An aspartate near the end of the target chain marks this site, standing in a run of four acidic residues that passes from a loop into a strand. The target is a DUF732 domain-containing protein from Mycobacterium sp. GA-2829, and the binder is an antibody Fv. All structures and binding outcomes here are computed predictions, with no measurements behind them.

Target sequence: MHALMGGAAQTPPAAPASALCGTVRLPATDAMHPMYVVAGDVGCDEAGSVVNRYLMDPGLERAGNTQAAEFLGWLCVSPTAVSAEVSGYAISCSRDDDEIQVK

Starting Fv: VH: QVQLQQSDAELVKPGASVKISCKASGYTSLLLIIHWVKQKPEQGLEWIGYIVVQFGVTKYNEKFKGKATLTADKSSSTAYMQLNSLTSEDSAVYFCKMDPGGYWGQGTTLTVSS VL: DIVMTQSQKFMSTSLGNRVSVTCKASQNVLSLVAWFQQKPGQSPKTLIYSASNRYSGVPDRFTGSGSGTDFTLTINNVQSEDLAEYFCQQSFSLSLTFGGGTKLEIK

This is the structural model for those sequences.
């Protein structure tokens, strides 16, 4: 695992470094889904807080069929059923180099 | 290696439209956000908007609504920016910027000249 | 809009010196500030994200600090290749805004 970034030599995080950070109950399925940190340095506690806020904060504006929401620099989306078939995840959140997925 | 490859410089007449492309390659992220940024000579950087390539979700700087239209082709990992009704004020270098990773494209110079 | 202000447009220094580029946000942006270097005729290059995190490959003489509204990029032991313009950027809102830039000249 390595996230190597720099001047002209910025590189992506190493692909196999996804870390399982527990499970999350999703309203659409009423089931527990695994949550992963797939890129960056975000810890599991923060990742859980981000996803929980995306799912539960009634004050967030959620736009369109993907329920896109921005908060505290994060952008989270929930793919539609069609898009989820292609993407393989139910929720994706990103901020800078950090990426969280619920599958 | 991650690369953002932008289309070549354009020389166009006032009133025309242009479509600038930004192709991402070498990334591993499943969620690709492409921001578009304008830089005029001796001026700062100005945010135009972003598009989430996988889903077509867009957000625009109010100043550029009606001027810029952002689209994407998920299958080729390419974002596009169309600029309409060009005037000399649109002459600038336009960059795409990728999240995650903070990578920048090489820039596309647009010259609007009669 | 969140306004990012770099009060110094130009700074001049000598090789080996330490310089600090400052950036003030019009509201609390947490630590969600990035710093970019742009050399003449080139695209920007990201140096720092989240106020203090260097991207890999960025020399350790570049350090970032600050939170809330006041942010600083410090360049220690300035080298000739550091001749560039430096910009701050906030991403607290994904409607990105940038500082006006600080041009560093090396005498």
């Amino acid at each position: 695992m390595h996230a190597l970034m720099g001047g002209a030599a910025q590189t992506p995080p190493a692909a196999p470094a996804s870390a399982l950070c527990g499970t999350v109950r999703l309203p659409a399925t009423d089931a527990m889904h695994p949550m992963y940190v797939v890129a960056g340095d975000v810890g599991c506690d923060e990742a859980g807080s981000v996803v929980n806020r995306y799912l539960m904060d009634p004050g967030l504006e959620r736009a369109g069929n993907t329920q896109a929401a921005e908060f505290l620099g994060w952008l989270c989306v929930s793919p539609t059923a069609v898009s989820a078939e292609v993407s393989g995840y139910a929720i994706s959140c990103s901020r800078d180099d950090d990426e969280i997925q619920v599958k | 290696q991650v690369q953002l490859q932008q289309s070549d410089a354009e020389l166009v007449k006032p009133g025309a439209s242009v479509k600038i492309s930004c192709k991402a390659s070498g990334y591993t992220s499943l969620l690709l956000i492409i921001h578009w940024v304008k830089q005029k000579p001796e001026q700062g950087l100005e945010w135009i908007g972003y598009i989430v390539v996988q889903f077509g979700v867009t957000k625009y700087n109010e100043k550029f609504k009606g001027k810029a239209t952002l689209t994407a082709d998920k299958s080729s990992s390419t974002a596009y920016m169309q600029l309409n009704s060009l005037t000399s004020e649109d002459s600038a270098v336009y960059f795409c910027k990728m999240d995650p990773g903070g990578y920048w494209g090489q820039g596309t110079t647009l010259t609007v000249s009669s | 809009d969140i306004v990012m202000t770099q009060s110094q447009k130009f700074m001049s220094t000598s090789l080996g010196n330490r310089v600090s580029v400052t950036c003030k946000a019009s509201q609390n942006v947490l630590s969600l500030v990035a710093w970019f270097q742009q050399k003449p005729g080139q695209s920007p290059k990201t140096l720092i994200y989240s106020a203090s995190n260097r991207y890999s490959g960025v020399p350790d003489r570049f350090t970032g600090s600050g939170s809330g509204t006041d942010f600083t990029l410090t360049i220690n032991n300035v080298q000739s290749e550091d001749l560039a313009e430096y910009f701050c950027q906030q991403s607290f809102s994904l409607s990105l805004t940038f500082g006006g830039g600080t041009k560093l000249e090396i005498k």

Numbering runs sequentially along each chain. HC and LC mark the binder's heavy and light chains, and residues without either label belong to the target. Each mutant is built on, and compared with, the template: the best design so far.

## HC 28 and LC 32

Problem: What follows from asparagine in place of HC Thr28, which has no steady target contact, plus glycine in place of LC Leu32, which rests against Arg95?

Solution: Predicted binding is far weaker, and the starting design remains the template. The complex cannot be modelled with confidence. Losing the leucine's packing is a plausible cause, but the substitutions are not separated.

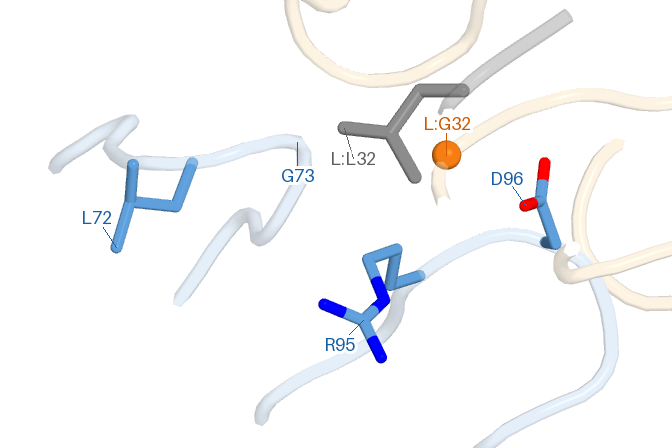
Glycine in place of LC Leu32 near Leu72, Gly73, Arg95 and Asp96, with the old side chain gray, the new residue orange and the target blue. Each close-up shows one of several predicted models, with close polar atoms joined by dashes; a bond that most other predictions lack is treated as absent in the text.

## HC 29 and LC 92

Problem: HC Ser29 grazes Glu99, while LC Phe92 lies against Leu72 and shares a backbone hydrogen bond with Gly73. How do histidine and leucine, respectively, fare there?

Solution: The pair is predicted to be beneficial and enters the template. HC His29 meets Ala39 and Asp97, hydrogen-bonding to the latter's backbone. LC Leu92 keeps the old contacts, and LC Tyr49 settles against Asp96. The histidine's reach may help, though this mutant cannot divide the credit.

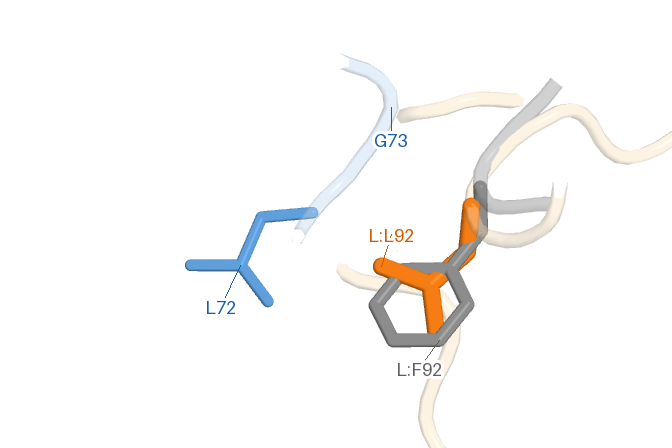
Leucine in place of LC Phe92, beside Leu72 and Gly73.

## LC 91

Problem: LC Ser91 only brushes Gly73 and Asp96. What does threonine do in its place?

Solution: It is predicted to be harmful, so serine stays. Threonine makes the same faint contacts. HC His29 picks up Glu99 and LC Leu94 picks up Gly73, while HC Lys59 stops packing against Glu70. These shifts do not clearly explain the loss.

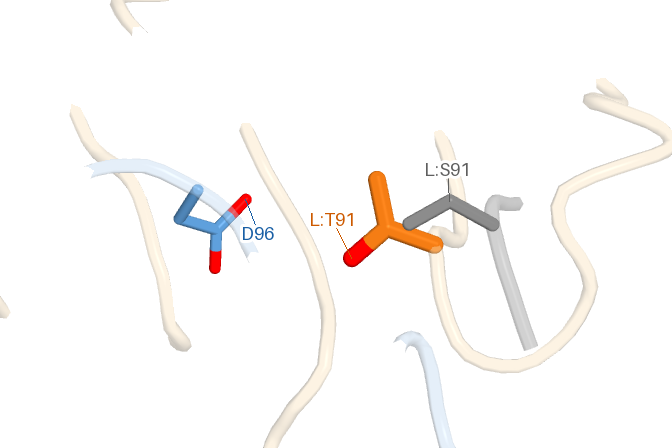
Threonine in place of LC Ser91, near Asp96.

## LC 55

Problem: In the template, LC Tyr55 makes only glancing contact with Asp97. What about arginine in its place?

Solution: Predicted binding is much stronger, and arginine is carried forward. It forms a salt bridge with Asp97, although HC Leu30 loses a backbone hydrogen bond to Glu99. Charge pairing may contribute, as may removing an aromatic ring ill suited to this acidic loop.

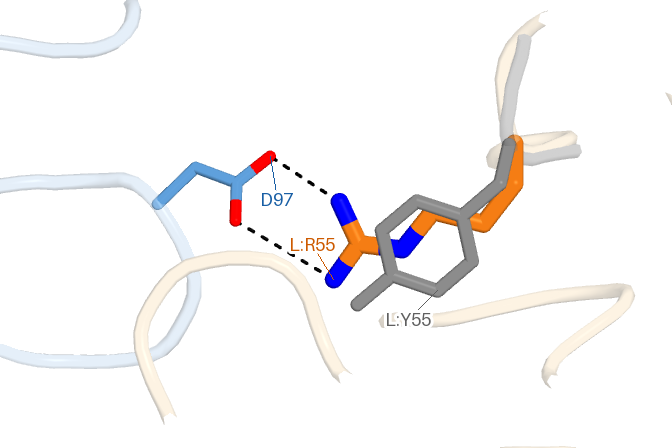
Arginine in place of LC Tyr55, beside Asp97.

## HC 100

Problem: HC Pro100 sits lightly against Asp96 and Asp97. How does lysine in its place compare?

Solution: Lysine is predicted to be advantageous and joins the template. It hydrogen-bonds to Ser94 and the backbones of Asp96 and Asp98, lies along Asp97 and Glu99, and forms a salt bridge with Glu99. HC Leu31 also gains packing against Ser92 and Glu99. A long, positive hydrogen-bond donor probably suits this oxygen-rich turn as proline cannot.

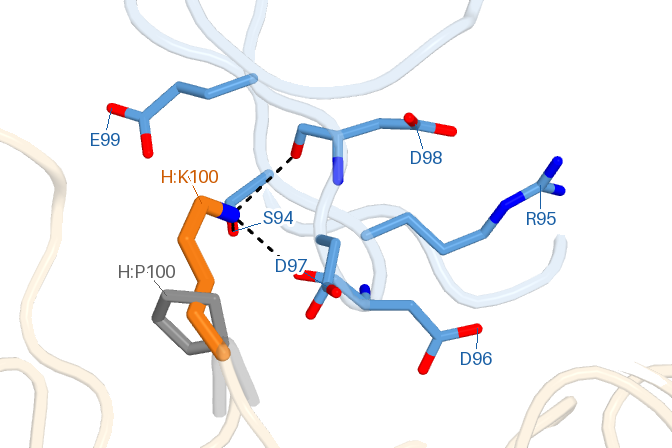
Lysine in place of HC Pro100, with the target stretch from Ser94 to Glu99.

## HC 50

Problem: HC Tyr50 hydrogen-bonds to Glu70 and leans on both Glu70 and Leu75. What happens with tryptophan in its place?

Solution: The substitution is predicted to be neutral, and tyrosine stays. Tryptophan retains only Leu75, and HC Lys59 loses its packing against Glu70. Either the hydrogen bond adds little or the larger ring compensates.

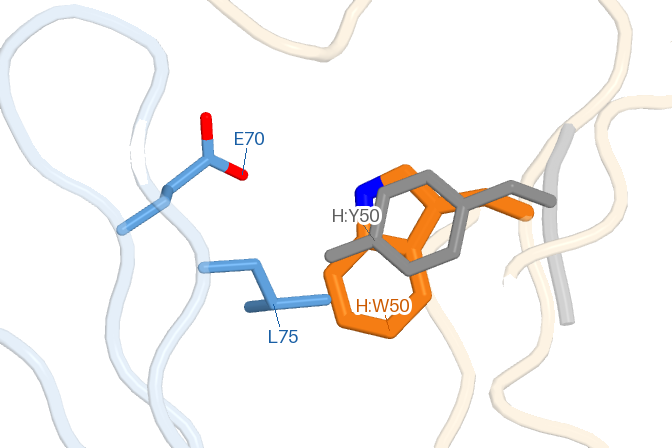
Tryptophan in place of HC Tyr50, with Glu70 and Leu75.

## HC 99

Problem: HC Asp99 lies close to the like charge of Asp96. What is the effect of serine in its place?

Solution: Predicted binding hardly moves, and the template stands. Serine just skims Asp96 and Asp97, while HC Lys100 trades packing on Glu99 for Asp96. The apparent repulsion may cost little.

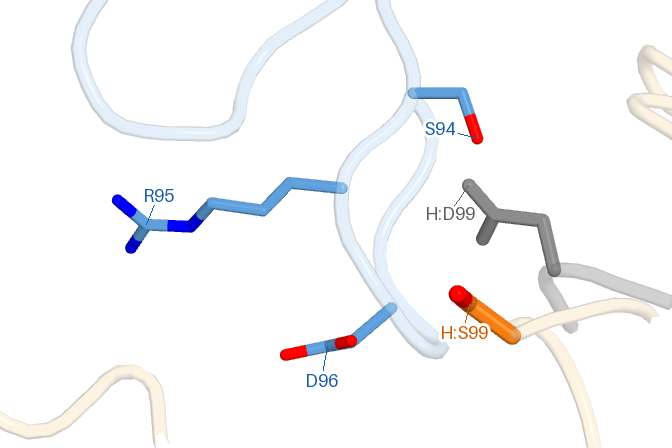
Serine in place of HC Asp99, near Ser94, Arg95 and Asp96.

## HC 99 again

Problem: And proline in place of HC Asp99, that same neighbour of Asp96?

Solution: Proline is predicted to be tolerated but is not adopted. It makes slight contact with Asp96 and Asp97, and HC Lys100 adds packing on Asp96. The loop apparently accepts a more constrained backbone.

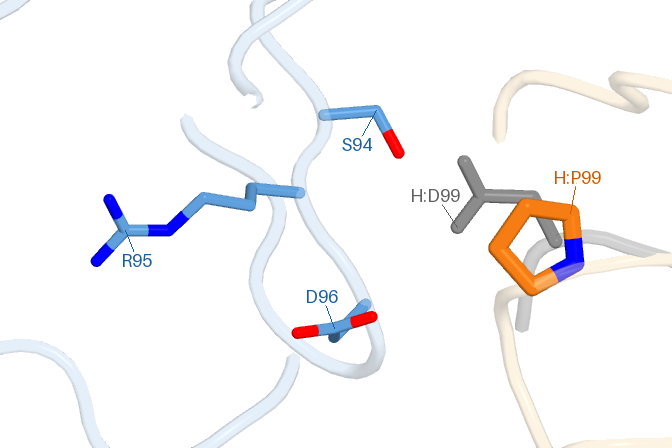
Proline in place of HC Asp99, near Ser94, Arg95 and Asp96.

## HC 33

Problem: HC Ile33 rests on Leu75. How does methionine fare in its place?

Solution: The two are about level by the score, so isoleucine remains. Methionine also covers Leu75, suggesting that either nonpolar shape serves. LC Leu94 gains Gly73, while HC Tyr50 slips off Leu75 and LC Tyr49 off Asp96.

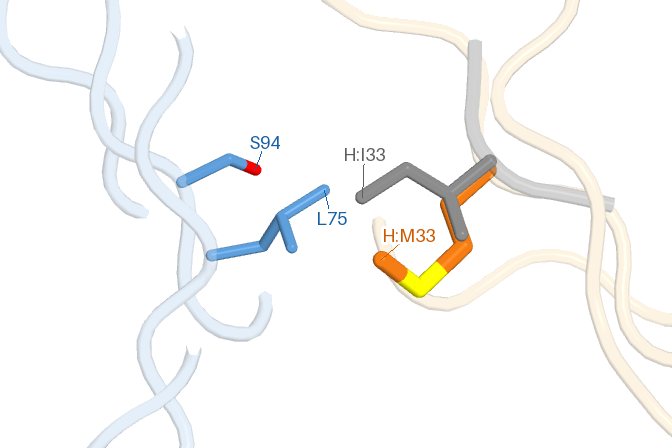
Methionine in place of HC Ile33, with Leu75 and Ser94.

## LC 50

Problem: LC Ser50 hydrogen-bonds to Asp96. What does lysine in its place bring?

Solution: Predicted binding is essentially unchanged, and serine is kept. Lysine forms salt bridges with Asp41 and Asp98, but the original hydrogen bond goes, as does LC Tyr49's packing on Asp96. Gains and losses may cancel.

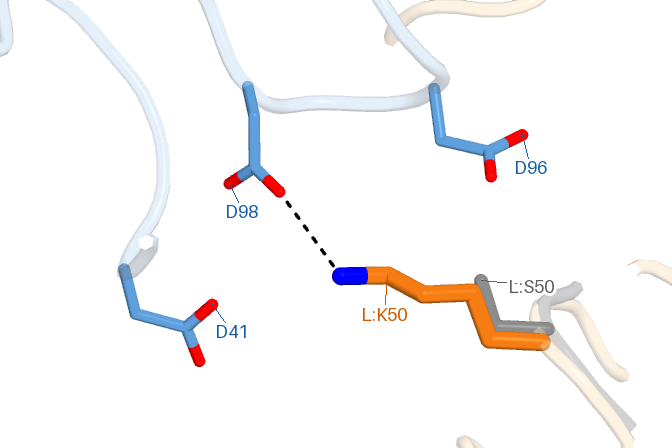
Lysine in place of LC Ser50, with Asp41, Asp96 and Asp98.

## LC 92

Problem: LC Leu92 lies against Leu72 and bonds backbone to backbone with Gly73. What if phenylalanine returns in its place?

Solution: The reversal is predicted to be neutral, and leucine stays. Both contacts persist, and LC Leu30 now reaches Leu72. This hints that HC His29 drove the earlier paired gain, although the template has changed since.

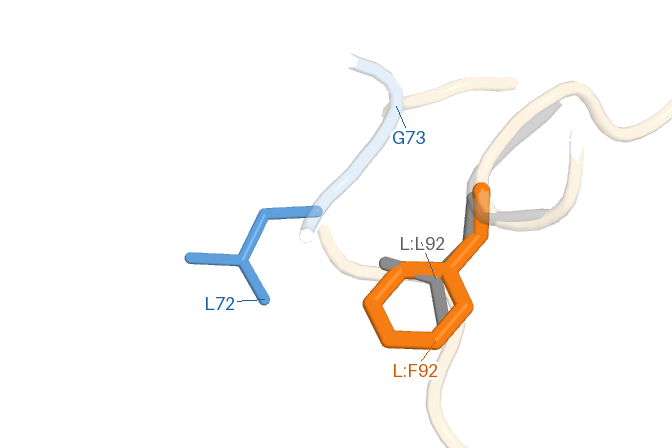
Phenylalanine in place of LC Leu92, beside Leu72 and Gly73.

## HC 30 and HC 31

Problem: HC Leu30 touches Ala39 and Glu99. HC Leu31 nestles among Val77, Ser92, Ser94 and Glu99, its backbone hydrogen-bonding to Glu99. What about valine in place of the first and aspartate in place of the second?

Solution: The pair is predicted to be severely damaging, so both leucines stay. Valine scarcely reaches Glu99. Aspartate hydrogen-bonds to Tyr89 and Ser92 but brings negative charge near Glu99, and HC Lys100 loses its bond to Ser94 and its packing on Glu99. Lost nonpolar contact and repulsion could both matter, and neither substitution can be blamed alone.

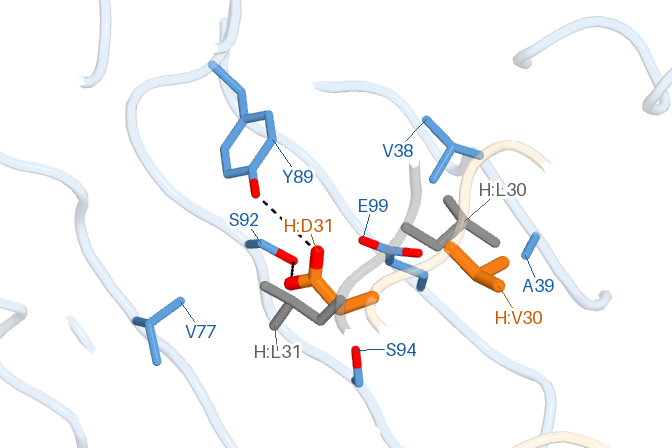
Valine in place of HC Leu30 and aspartate in place of HC Leu31, with Ala39, Val77, Tyr89, Ser92, Ser94 and Glu99.

## LC 49

Problem: The framework residue LC Tyr49 lies across Asp96 and Asp97. What changes with leucine in its place?

Solution: Leucine is predicted to be harmless, without displacing the template. It only grazes Asp97, while HC Lys100 gains packing on Asp96. The ring's contacts seem dispensable.

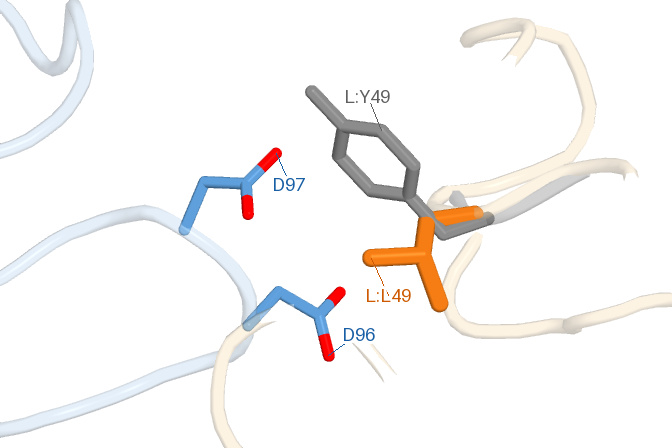
Leucine in place of LC Tyr49, beside Asp96 and Asp97.

## LC 49 again

Problem: How about histidine in place of LC Tyr49, over the same two aspartates?

Solution: Predicted binding is again about the same, and tyrosine stays. Histidine touches and hydrogen-bonds to Asp96 but leaves Asp97. The position appears to accept varied chemistry.

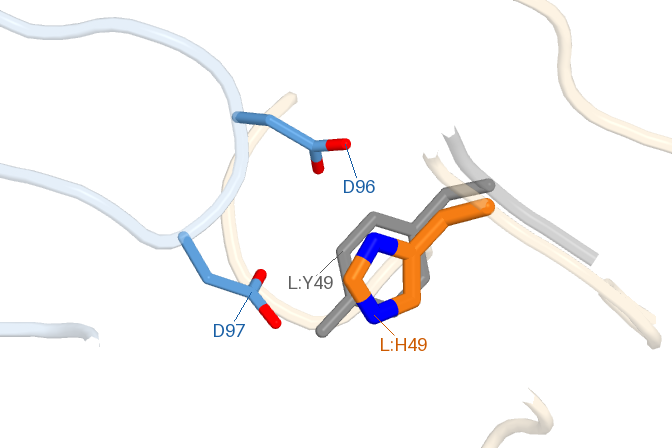
Histidine in place of LC Tyr49, beside Asp96 and Asp97.

## HC 50 and LC 50

Problem: HC Tyr50 contacts Leu75 and hydrogen-bonds to Glu70, and LC Ser50 hydrogen-bonds to Asp96. What follows from phenylalanine and glycine, respectively?

Solution: Together they are predicted to be tolerated, and the template is unchanged. Phenylalanine holds only Leu75, glycine has no lasting contact, and HC Lys59 stops packing on Glu70. Neither hydroxyl looks essential, perhaps because water is an equally good partner for these acids.

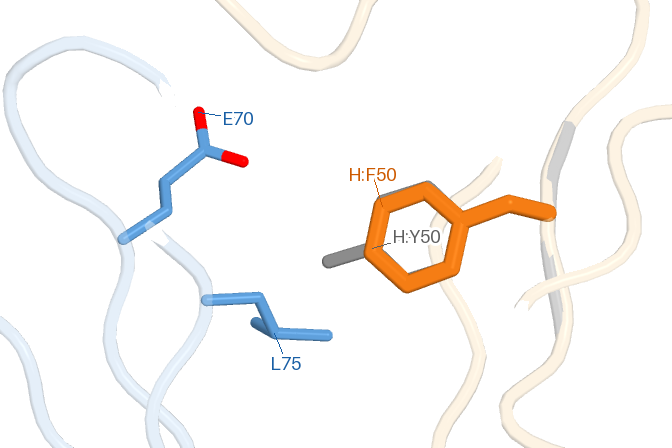
Phenylalanine in place of HC Tyr50, with Glu70 and Leu75.

## Charge at HC 99

Problem: HC Asp99 still faces Asp96. What does arginine in its place do?

Solution: The charge reversal is predicted to be neutral and is not retained. Arginine forms a salt bridge with Asp96, lies against it and Arg95, and hydrogen-bonds to the Gly73 backbone. LC Leu94 also gains Gly73. The contacts do not explain the flat result.

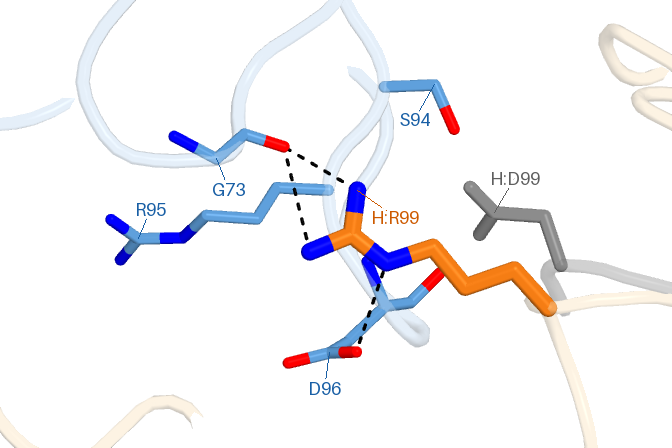
Arginine in place of HC Asp99, with Gly73, Ser94, Arg95 and Asp96.

## HC 99 and LC 55

Problem: Consider asparagine in place of HC Asp99, near Asp96, with serine in place of LC Arg55, the salt-bridge partner of Asp97. How does this mutant compare?

Solution: It is neither superior nor inferior by the score, so the template holds. Asparagine brushes Ser94 and Asp96, and serine makes no steady contact. Removing the acid might offset the lost bridge, but other replacements of HC Asp99 bring no predicted gain. The earlier benefit at LC 55 may therefore owe partly to losing tyrosine.

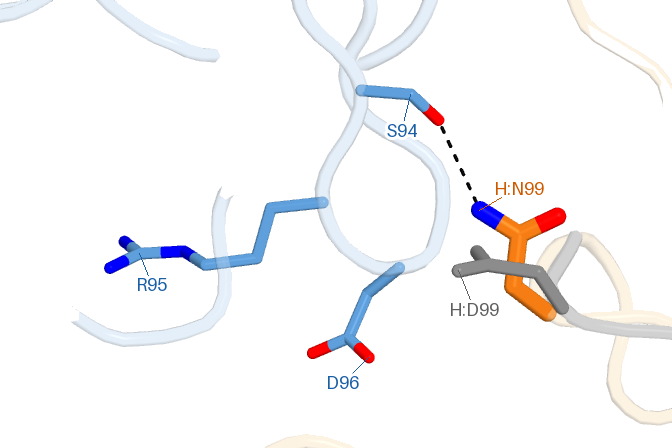
Asparagine in place of HC Asp99, near Ser94, Arg95 and Asp96.

## What the target wants

The best design carries HC His29, HC Lys100, LC Arg55 and LC Leu92, and its predicted binding is far stronger than the starting design's.

Final Fv: VH: QVQLQQSDAELVKPGASVKISCKASGYTHLLLIIHWVKQKPEQGLEWIGYIVVQFGVTKYNEKFKGKATLTADKSSSTAYMQLNSLTSEDSAVYFCKMDKGGYWGQGTTLTVSS VL: DIVMTQSQKFMSTSLGNRVSVTCKASQNVLSLVAWFQQKPGQSPKTLIYSASNRRSGVPDRFTGSGSGTDFTLTINNVQSEDLAEYFCQQSLSLSLTFGGGTKLEIK

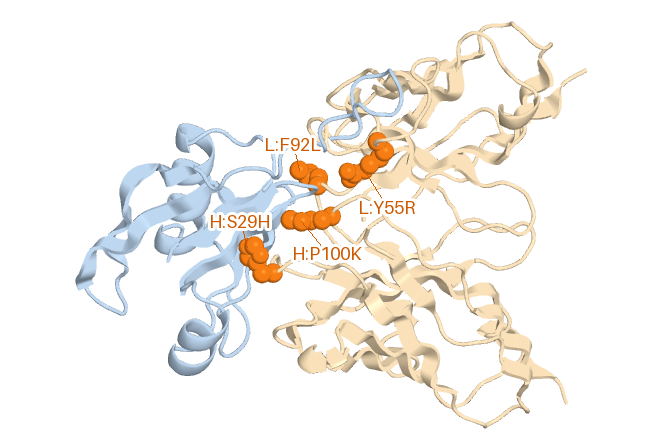
The whole final complex, with the target pale blue, the binder pale orange and the side chains that differ from the start as orange spheres.

At the acidic run, the predictions favor lysine at HC 100, reaching Ser94 and Glu99, and arginine over tyrosine at LC 55, facing Asp97, though that salt bridge may be dispensable. Further positive charge at HC 99 or LC 50 brings no predicted gain. Histidine at HC 29 is worth keeping, although it is never tested alone and is not among the final model's main contacts.

Elsewhere they favor nonpolar cover: leucines at HC 30 and HC 31, isoleucine or methionine at HC 33 and an aromatic ring at HC 50 over Leu75, and leucine or phenylalanine at LC 92 against Leu72. HC Phe55, HC Val57, HC Lys59, HC Gly101 and LC Leu94 also carry the modelled interface but are never varied.

The predictions argue against threonine at LC 91, against shortening HC Leu30 while making HC 31 acidic, and against glycine at LC 32 combined with asparagine at HC 28.